Notes on a minibinder against an AAC(3)-I family aminoglycoside N-acetyltransferase

The target was the AAC(3)-I family aminoglycoside 3-N-acetyltransferase from Capnocytophaga stomatis, a member of an enzyme family known for inactivating aminoglycoside antibiotics. Its sequence: MKLTIKIAKNTAEFKGLLWAYEDAFEWENFQIPKEDYLEKIIRDECCILLIAKQNNEVIGGLTAYLLHNYQIAKSMIYIYDFGIKKAFQNQGIGIQIIDFLKQYALENDIEEIFVSTEQNDNAQALAFYRKSGISEEFNTVNFNYFIA

The binder was a minibinder of 94 residues. Its starting sequence: MSDDYDEIMIMHGKGMRVSLELDDDVLKLEIEVKDGDNTYTASAEVEVDDSLEEALEEVAEIVLDRLEEEIGDSVFSFQVEADDDVLVLYIRRR

Predicted starting complex, target first:
Amino acid sequence: MKLTIKIAKNTAEFKGLLWAYEDAFEWENFQIPKEDYLEKIIRDECCILLIAKQNNEVIGGLTAYLLHNYQIAKSMIYIYDFGIKKAFQNQGIGIQIIDFLKQYALENDIEEIFVSTEQNDNAQALAFYRKSGISEEFNTVNFNYFIA
Amino acid sequence: MSDDYDEIMIMHGKGMRVSLELDDDVLKLEIEVKDGDNTYTASAEVEVDDSLEEALEEVAEIVLDRLEEEIGDSVFSFQVEADDDVLVLYIRRR
Repeated sequence: MKLTIKIAKNTAEFKGLLWAYEDAFEWENFQIPKEDYLEKIIRDECCILLIAKQNNEVIGGLTAYLLHNYQIAKSMIYIYDFGIKKAFQNQGIGIQIIDFLKQYALENDIEEIFVSTEQNDNAQALAFYRKSGISEEFNTVNFNYFIA
Repeated sequence: MSDDYDEIMIMHGKGMRVSLELDDDVLKLEIEVKDGDNTYTASAEVEVDDSLEEALEEVAEIVLDRLEEEIGDSVFSFQVEADDDVLVLYIRRR
């Protein structure tokens, strides 16, 4: 069956992506947000929702954000979430999604796509990115402030 | 064909493979479910008369009822929902 990779155009496709994330990330007790919250995200020009569709089904995709870099007056793409349903993993679909995003970046005068992922207990994701044509890899420290 | 939907989408849980076809007002649904080491498959066809939404509900109920008979347990729920120009079939396994 033919795989189609595209930007999500409506809340039905976004919900499909969220169901794929629930599968891939094993989210517990996840509930789909209300329609107006989903519509807010879809209308956000700085939010890129890519989906992979096969047989009337969203099987995976990614969520990315445009970050405006005022140091060089060009936007960057940050990959926030990237998931494929477990039954569809290891079939080259992830590479096709990344290639679509690279082409999107070229067409929009974007020179950098970056992603951060866990270093420990994360061998599958690390192996994927290392084989996906990255330009560099380096360690960072993540700090969180939780606000009550 | 009857309704003004651009597309039918299917959303389902793990361990399922779902295939939907619409040809000449005949809606065919096939579902394969993995349950442990066993695989169960059921399919059905319905004609689309006045409402694609009703036909999708009907064919989903038939197929899922057959799967539940084979499995021997009531384990599925489904919902058909119109989301603008998209008709969505949701299938969950309890």

Every structure and every binding effect described here was computed; none was measured at the bench.

The site on the target combines a helical stretch (T11 to W19, with E22 and D23 further on), a strand from K53 to V58, and loop residues N55, N56 and K85. It mixes acids (E13, E22, D23, E57), lysines (K15, K53, K85) and a greasy patch around W19 and A12. In the starting model the binder's first strand, residues 7 to 12, lay along this surface. Binder E7 paired with the target's K53, I10 shared backbone hydrogen bonds with N56, M11 sat against K15, G16 and W19, and H12 bonded to E57. Binder D83, V86, Y90 and R92 touched the helix from strands 5 and 6.

The first mutant was R17K, on the binder's second strand. It was predicted to leave binding about unchanged, and the starting design remained the parent sequence. Neither the arginine nor the lysine held a steady contact with the target, and both carry a positive charge, so a flat result is unsurprising.

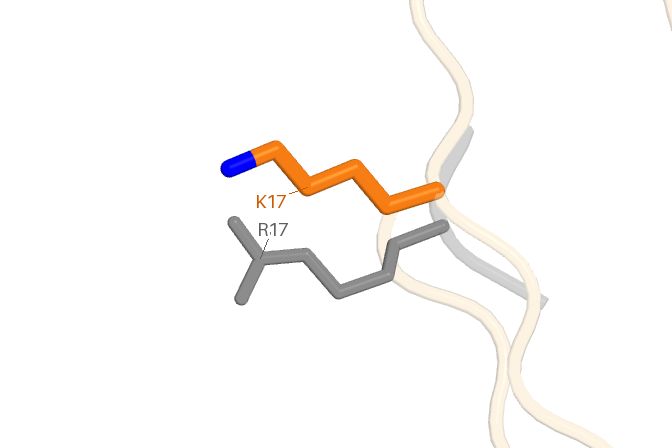
Close-up of R17K, with the old side chain in gray and the new one in orange; no target residue, which would be blue, is close enough to be drawn. Each close-up shows one of several predicted models, with close polar atoms joined by dashes; the text counts only contacts that most of the models share.

Next came I10V+K14P, one replacement in the first strand and one in the loop after it. The pair was predicted to improve binding and became the parent sequence. V10 kept the backbone hydrogen bonds with the target's N56 but lost the side-chain packing there. K14 had rested against the target's D23, an opposite charge, while P14 made only slight contact with it. Contacts were lost rather than gained, so they do not explain the improvement, and the two replacements were not tested apart.

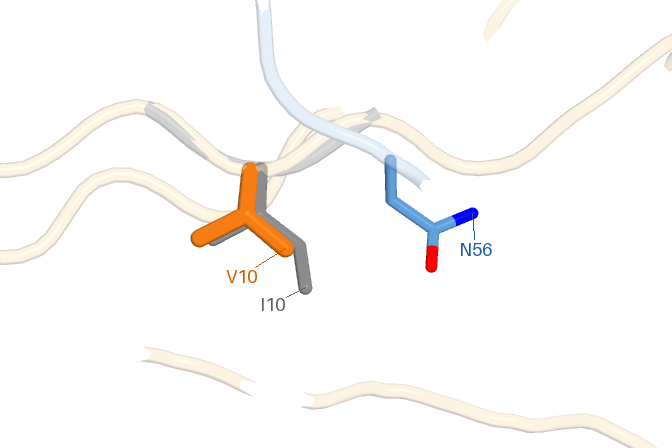
Close-up of I10V beside the target's N56.

The mutant M11I+E21S changed a first-strand residue facing the target and a second-strand residue with no steady contact. It was predicted to impair binding severely, and the parent sequence stood. M11 had packed against the target's K15, G16 and W19; with both replacements in place, the model could no longer settle the binder on the site with any confidence. Isoleucine is also greasy, so the old contacts alone do not explain so large a loss, and the pair leaves the blame undivided.

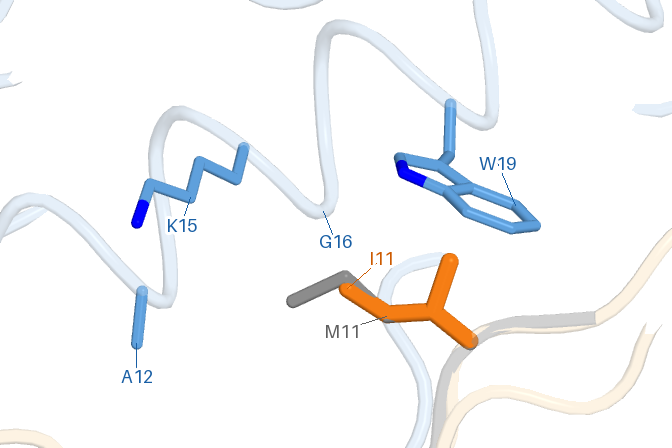
Close-up of M11I, laid onto the earlier design's pose, with the target's A12, K15, G16 and W19.

H12S replaced the last residue of the first strand. This mutant was predicted to improve binding and was carried forward as the parent sequence. H12 had bonded to and packed on the target's E57. S12 kept a hydrogen bond to E57 and added bonds from its own backbone to E57 and K85. Nearby, binder V10 now packed on E57, P14 on D23 and R17 on F88. Serine is much smaller than histidine, which may have let the binder's backbone come closer here.

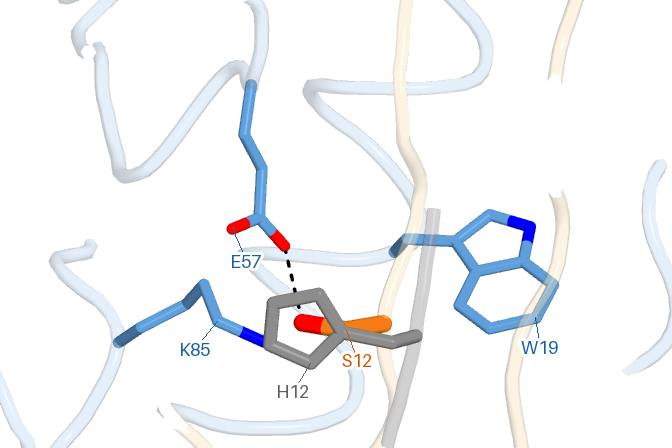
Close-up of H12S with the target's W19, E57 and K85.

I8L altered a first-strand residue at the margin of the contact. It was predicted to improve binding, and L8 entered the parent sequence. Both the isoleucine and the leucine only grazed the target's N56. The two side chains are alike in size and greasiness, and the contacts give no reason for the gain.

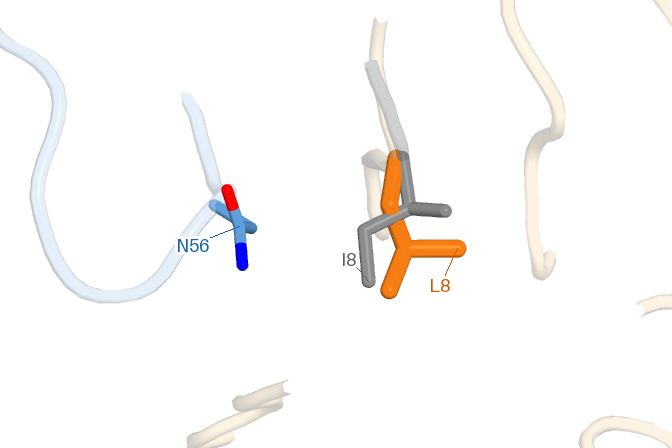
Close-up of I8L with the target's N56.

The mutant S12R+M16I paired a replacement at the end of the first strand with one at the start of the second. It was predicted to impair binding by a wide margin, so the parent sequence was kept. S12 had bonded to the target's E57 and K85, and M16 had lightly touched K85 and A87. The double mutant had no reliably predicted placement on the target. A long, positively charged arginine beside the target's K85 is a plausible source of trouble, though M16I could have contributed.

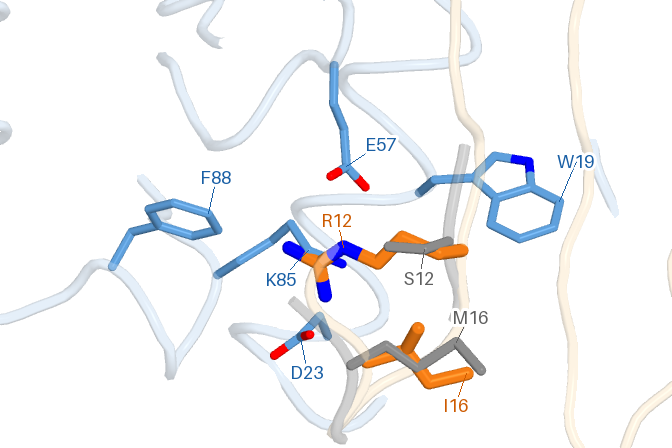
Close-up of S12R and M16I, laid onto the earlier design's pose, with the target's W19, D23, E57, K85 and F88.

M9L+S12N changed two first-strand residues. Binding was predicted to be strongly impaired, and the parent sequence did not change. M9 had packed on the target's A12, E13 and K53, while S12 had held E57 and K85. Again the model lost a dependable pose. Asparagine is polar, as serine is, but larger; whether that mattered cannot be read from a mutant that also changed position 9.

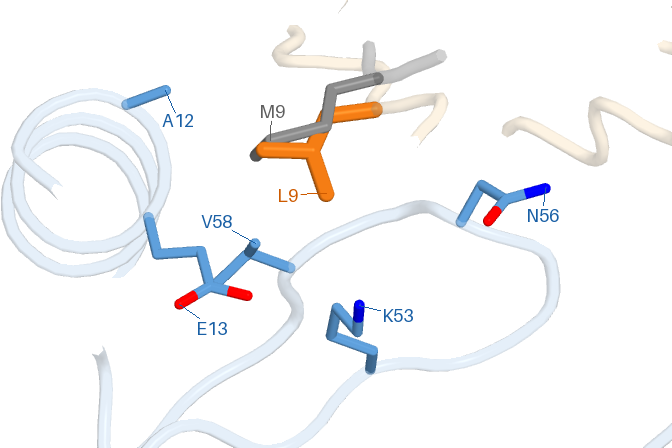
Close-up of M9L with the target's A12, E13, K53, N56 and V58.

E7D shortened an acidic side chain near the start of the first strand. The mutant was predicted to have no real effect on binding, and E7 stayed in the parent sequence. E7 had formed salt bridges with the target's K9 and K53 while sitting uncomfortably near the acidic E13. D7 kept the bridge to K53 and the awkward neighbor but lost K9, while binder R17 gained a hydrogen bond to the backbone of the target's A87. Retaining the negative charge opposite K53 probably accounts for the small difference.

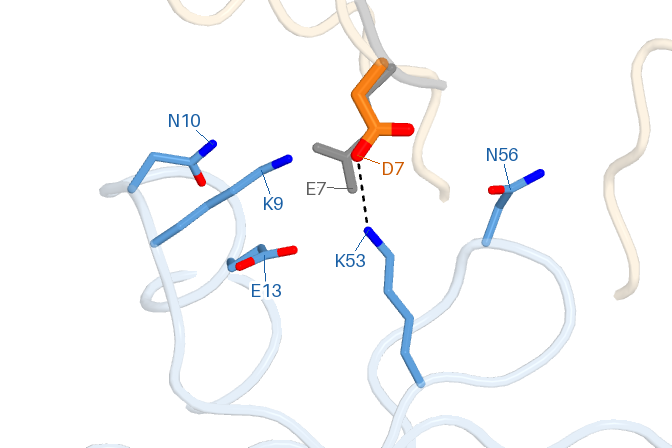
Close-up of E7D with the target's K9, N10, E13, K53 and N56.

M11N put a polar residue in the middle of the first strand. It was predicted to improve binding, and N11 joined the parent sequence. M11 had packed on the target's A12, K15, G16 and W19. N11 still packed on G16 and W19, and its side chain formed a hydrogen bond to the backbone of A12, something methionine is poorly equipped to do. Binder V10 gained backbone bonding with V58, G13 a backbone bond to K85, and P14 packing on E22. Against that, S12 lost its backbone bond to E57, and D83 lost its contacts with A12 and K15. The new polar contact at A12 is a likely part of the gain.

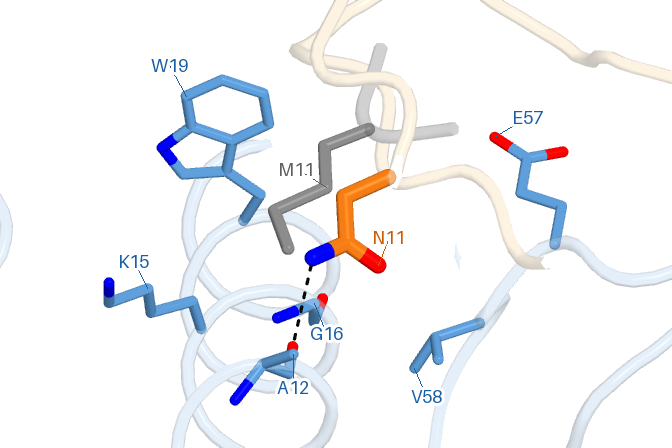
Close-up of M11N with the target's A12, K15, G16, W19, E57 and V58.

V10T changed the neighboring strand residue. This mutant was predicted to impair binding, so V10 was retained in the parent sequence. T10 kept the backbone hydrogen bonds with the target's N56 and V58 but no longer packed on E57. Elsewhere, binder R17 lost its packing on A87, S19 its packing on N55, and L20 its backbone bonding with N55. Threonine is close to valine in size but more polar, which may suit this packing position less well.

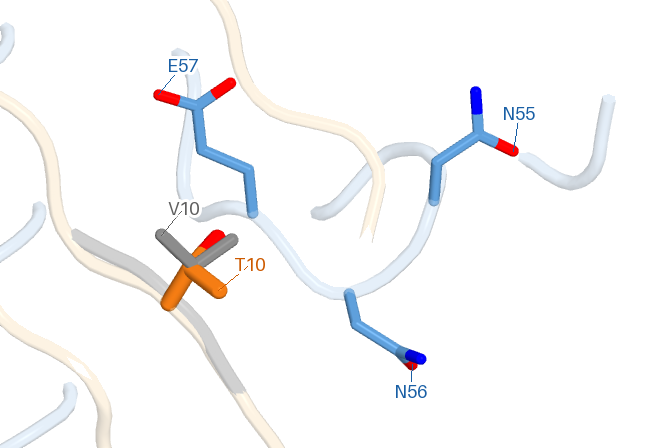
Close-up of V10T with the target's N55, N56 and E57.

M9L was then made alone, in the parent sequence that now carried N11. It was predicted to leave binding much as it was, and M9 stayed. Methionine packed on the target's A12 and E13; leucine did the same and also reached V58. Both are greasy and similar in size, which fits the result. This makes S12N the stronger suspect in the earlier M9L+S12N mutant, but not a proven one, because position 11 differed between the two tests.

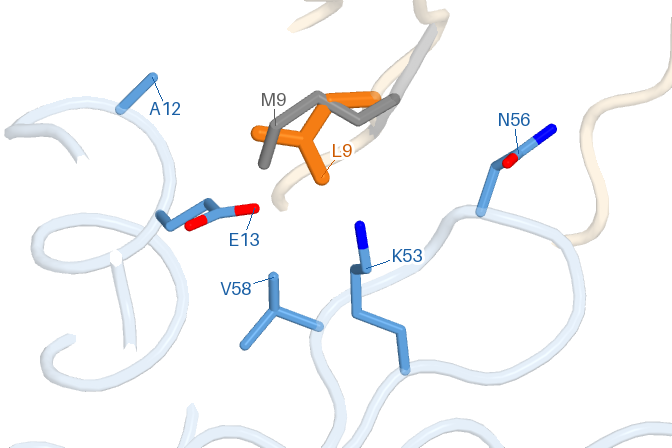
Close-up of M9L, made alone, with the target's A12, E13, K53, N56 and V58.

R17I+L20H placed two replacements on the second strand. The mutant was predicted to impair binding, and the parent sequence was left alone. I17 packed on the target's A87 and F88 just as R17 had. At position 20, leucine's backbone hydrogen bonds to N55 and N56 gave way to faint contact. Binder V10 also lost its packing on E57 and its backbone bonding with V58, and V18 its packing on E57. The lost backbone bonding is the likeliest cause, though the two replacements were never separated.

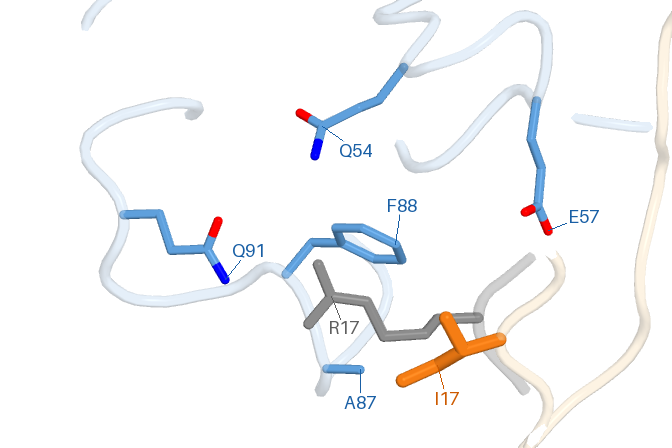
Close-up of R17I with the target's Q54, E57, A87, F88 and Q91.

N38K fell on the fourth strand. Its predicted effect on binding was negligible, and the parent sequence held. Neither side chain had a steady contact with the target, so little change would be expected.

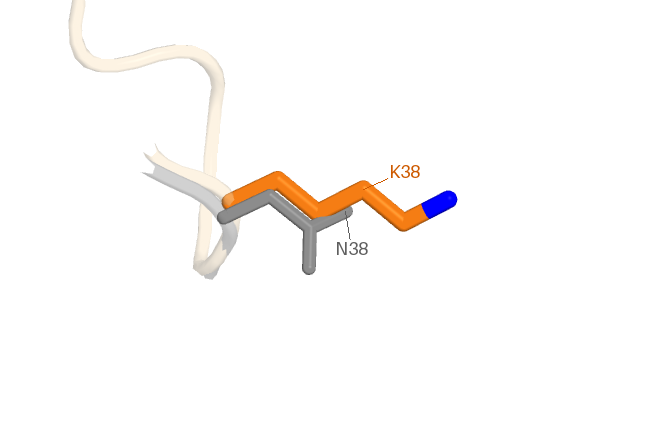
Close-up of N38K; no target residue is close enough to be drawn.

F78Y+A82K made two replacements on the fifth strand. Together they were predicted neither to improve nor to impair binding noticeably, and the parent sequence was unchanged. None of the four side chains, old or new, steadily met the target.

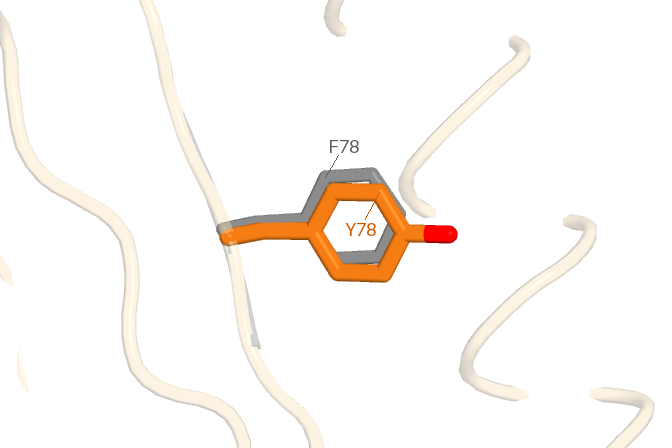
Close-up of F78Y; no target residue is close enough to be drawn.

N11V+R92E changed the middle of the first strand and a residue on the sixth. The mutant was predicted to impair binding, and N11 and R92 both stayed. V11 packed on the target's K15, G16 and W19 but gave up the hydrogen bond to the backbone of A12. E92 still packed on W19, but the salt bridge between R92 and the target's E22 was gone, leaving two acids in the same area. Binder Y90 moved off K15 and W19 onto A12, and M9 and V88 gained contacts with V58 and A12. Losing the polar bond and the charge pair could each have hurt; the double mutant does not say which mattered more.

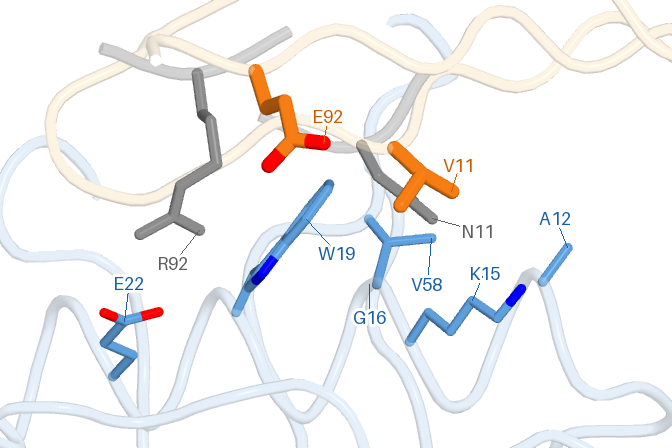
Close-up of N11V and R92E with the target's A12, K15, G16, W19, E22 and V58.

The best design overall was therefore the parent sequence that came out of M11N, carrying I8L, I10V, M11N, H12S and K14P. It was predicted to bind far better than the starting design, in a confidently modelled pose. Its sequence: MSDDYDELMVNSGPGMRVSLELDDDVLKLEIEVKDGDNTYTASAEVEVDDSLEEALEEVAEIVLDRLEEEIGDSVFSFQVEADDDVLVLYIRRR

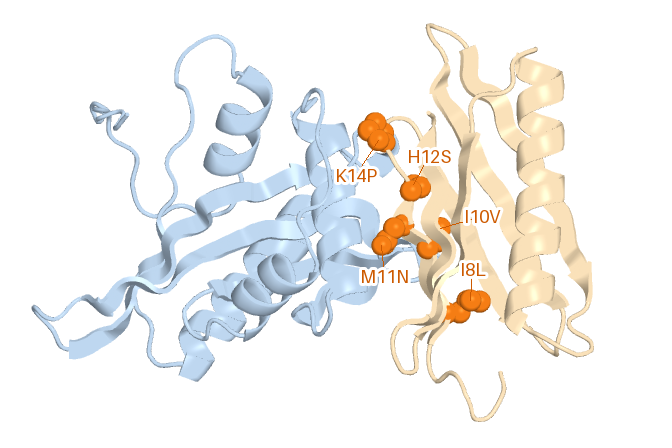
The whole final complex, with the target in pale blue, the binder in pale orange, and the side chains that differ from the start as orange spheres.

The predictions favor a binder whose first two strands, and the turn between them, carry most of the interface. Position 7 wants an acid facing the target's K53; glutamate and aspartate served about equally. Position 9 wants a greasy side chain against A12 and E13, and methionine or leucine will do. Position 10 wants valine, which packs on E57 while its backbone bonds with N56 and V58; threonine was poorer. Position 11 favors asparagine, which reaches the backbone of A12 and still packs by W19. Isoleucine and valine fared worse there, though each was tested alongside a second replacement.

Position 12 favors a small polar serine near E57 and K85. Arginine and asparagine both appeared in failed pairs, so larger side chains there are a risk rather than a settled fault. Proline at 14 fits beside E22 and D23, though its own share of the gain is unknown. Leucine at 20 is best kept, since its backbone bonds to N55 and N56 disappeared in a weaker double mutant. At position 92, arginine pairs with E22 and packs on W19, and an acid there is best avoided. Replacements at positions 38, 78 and 82, away from the target, changed little, so effort is better spent on the strands that touch it.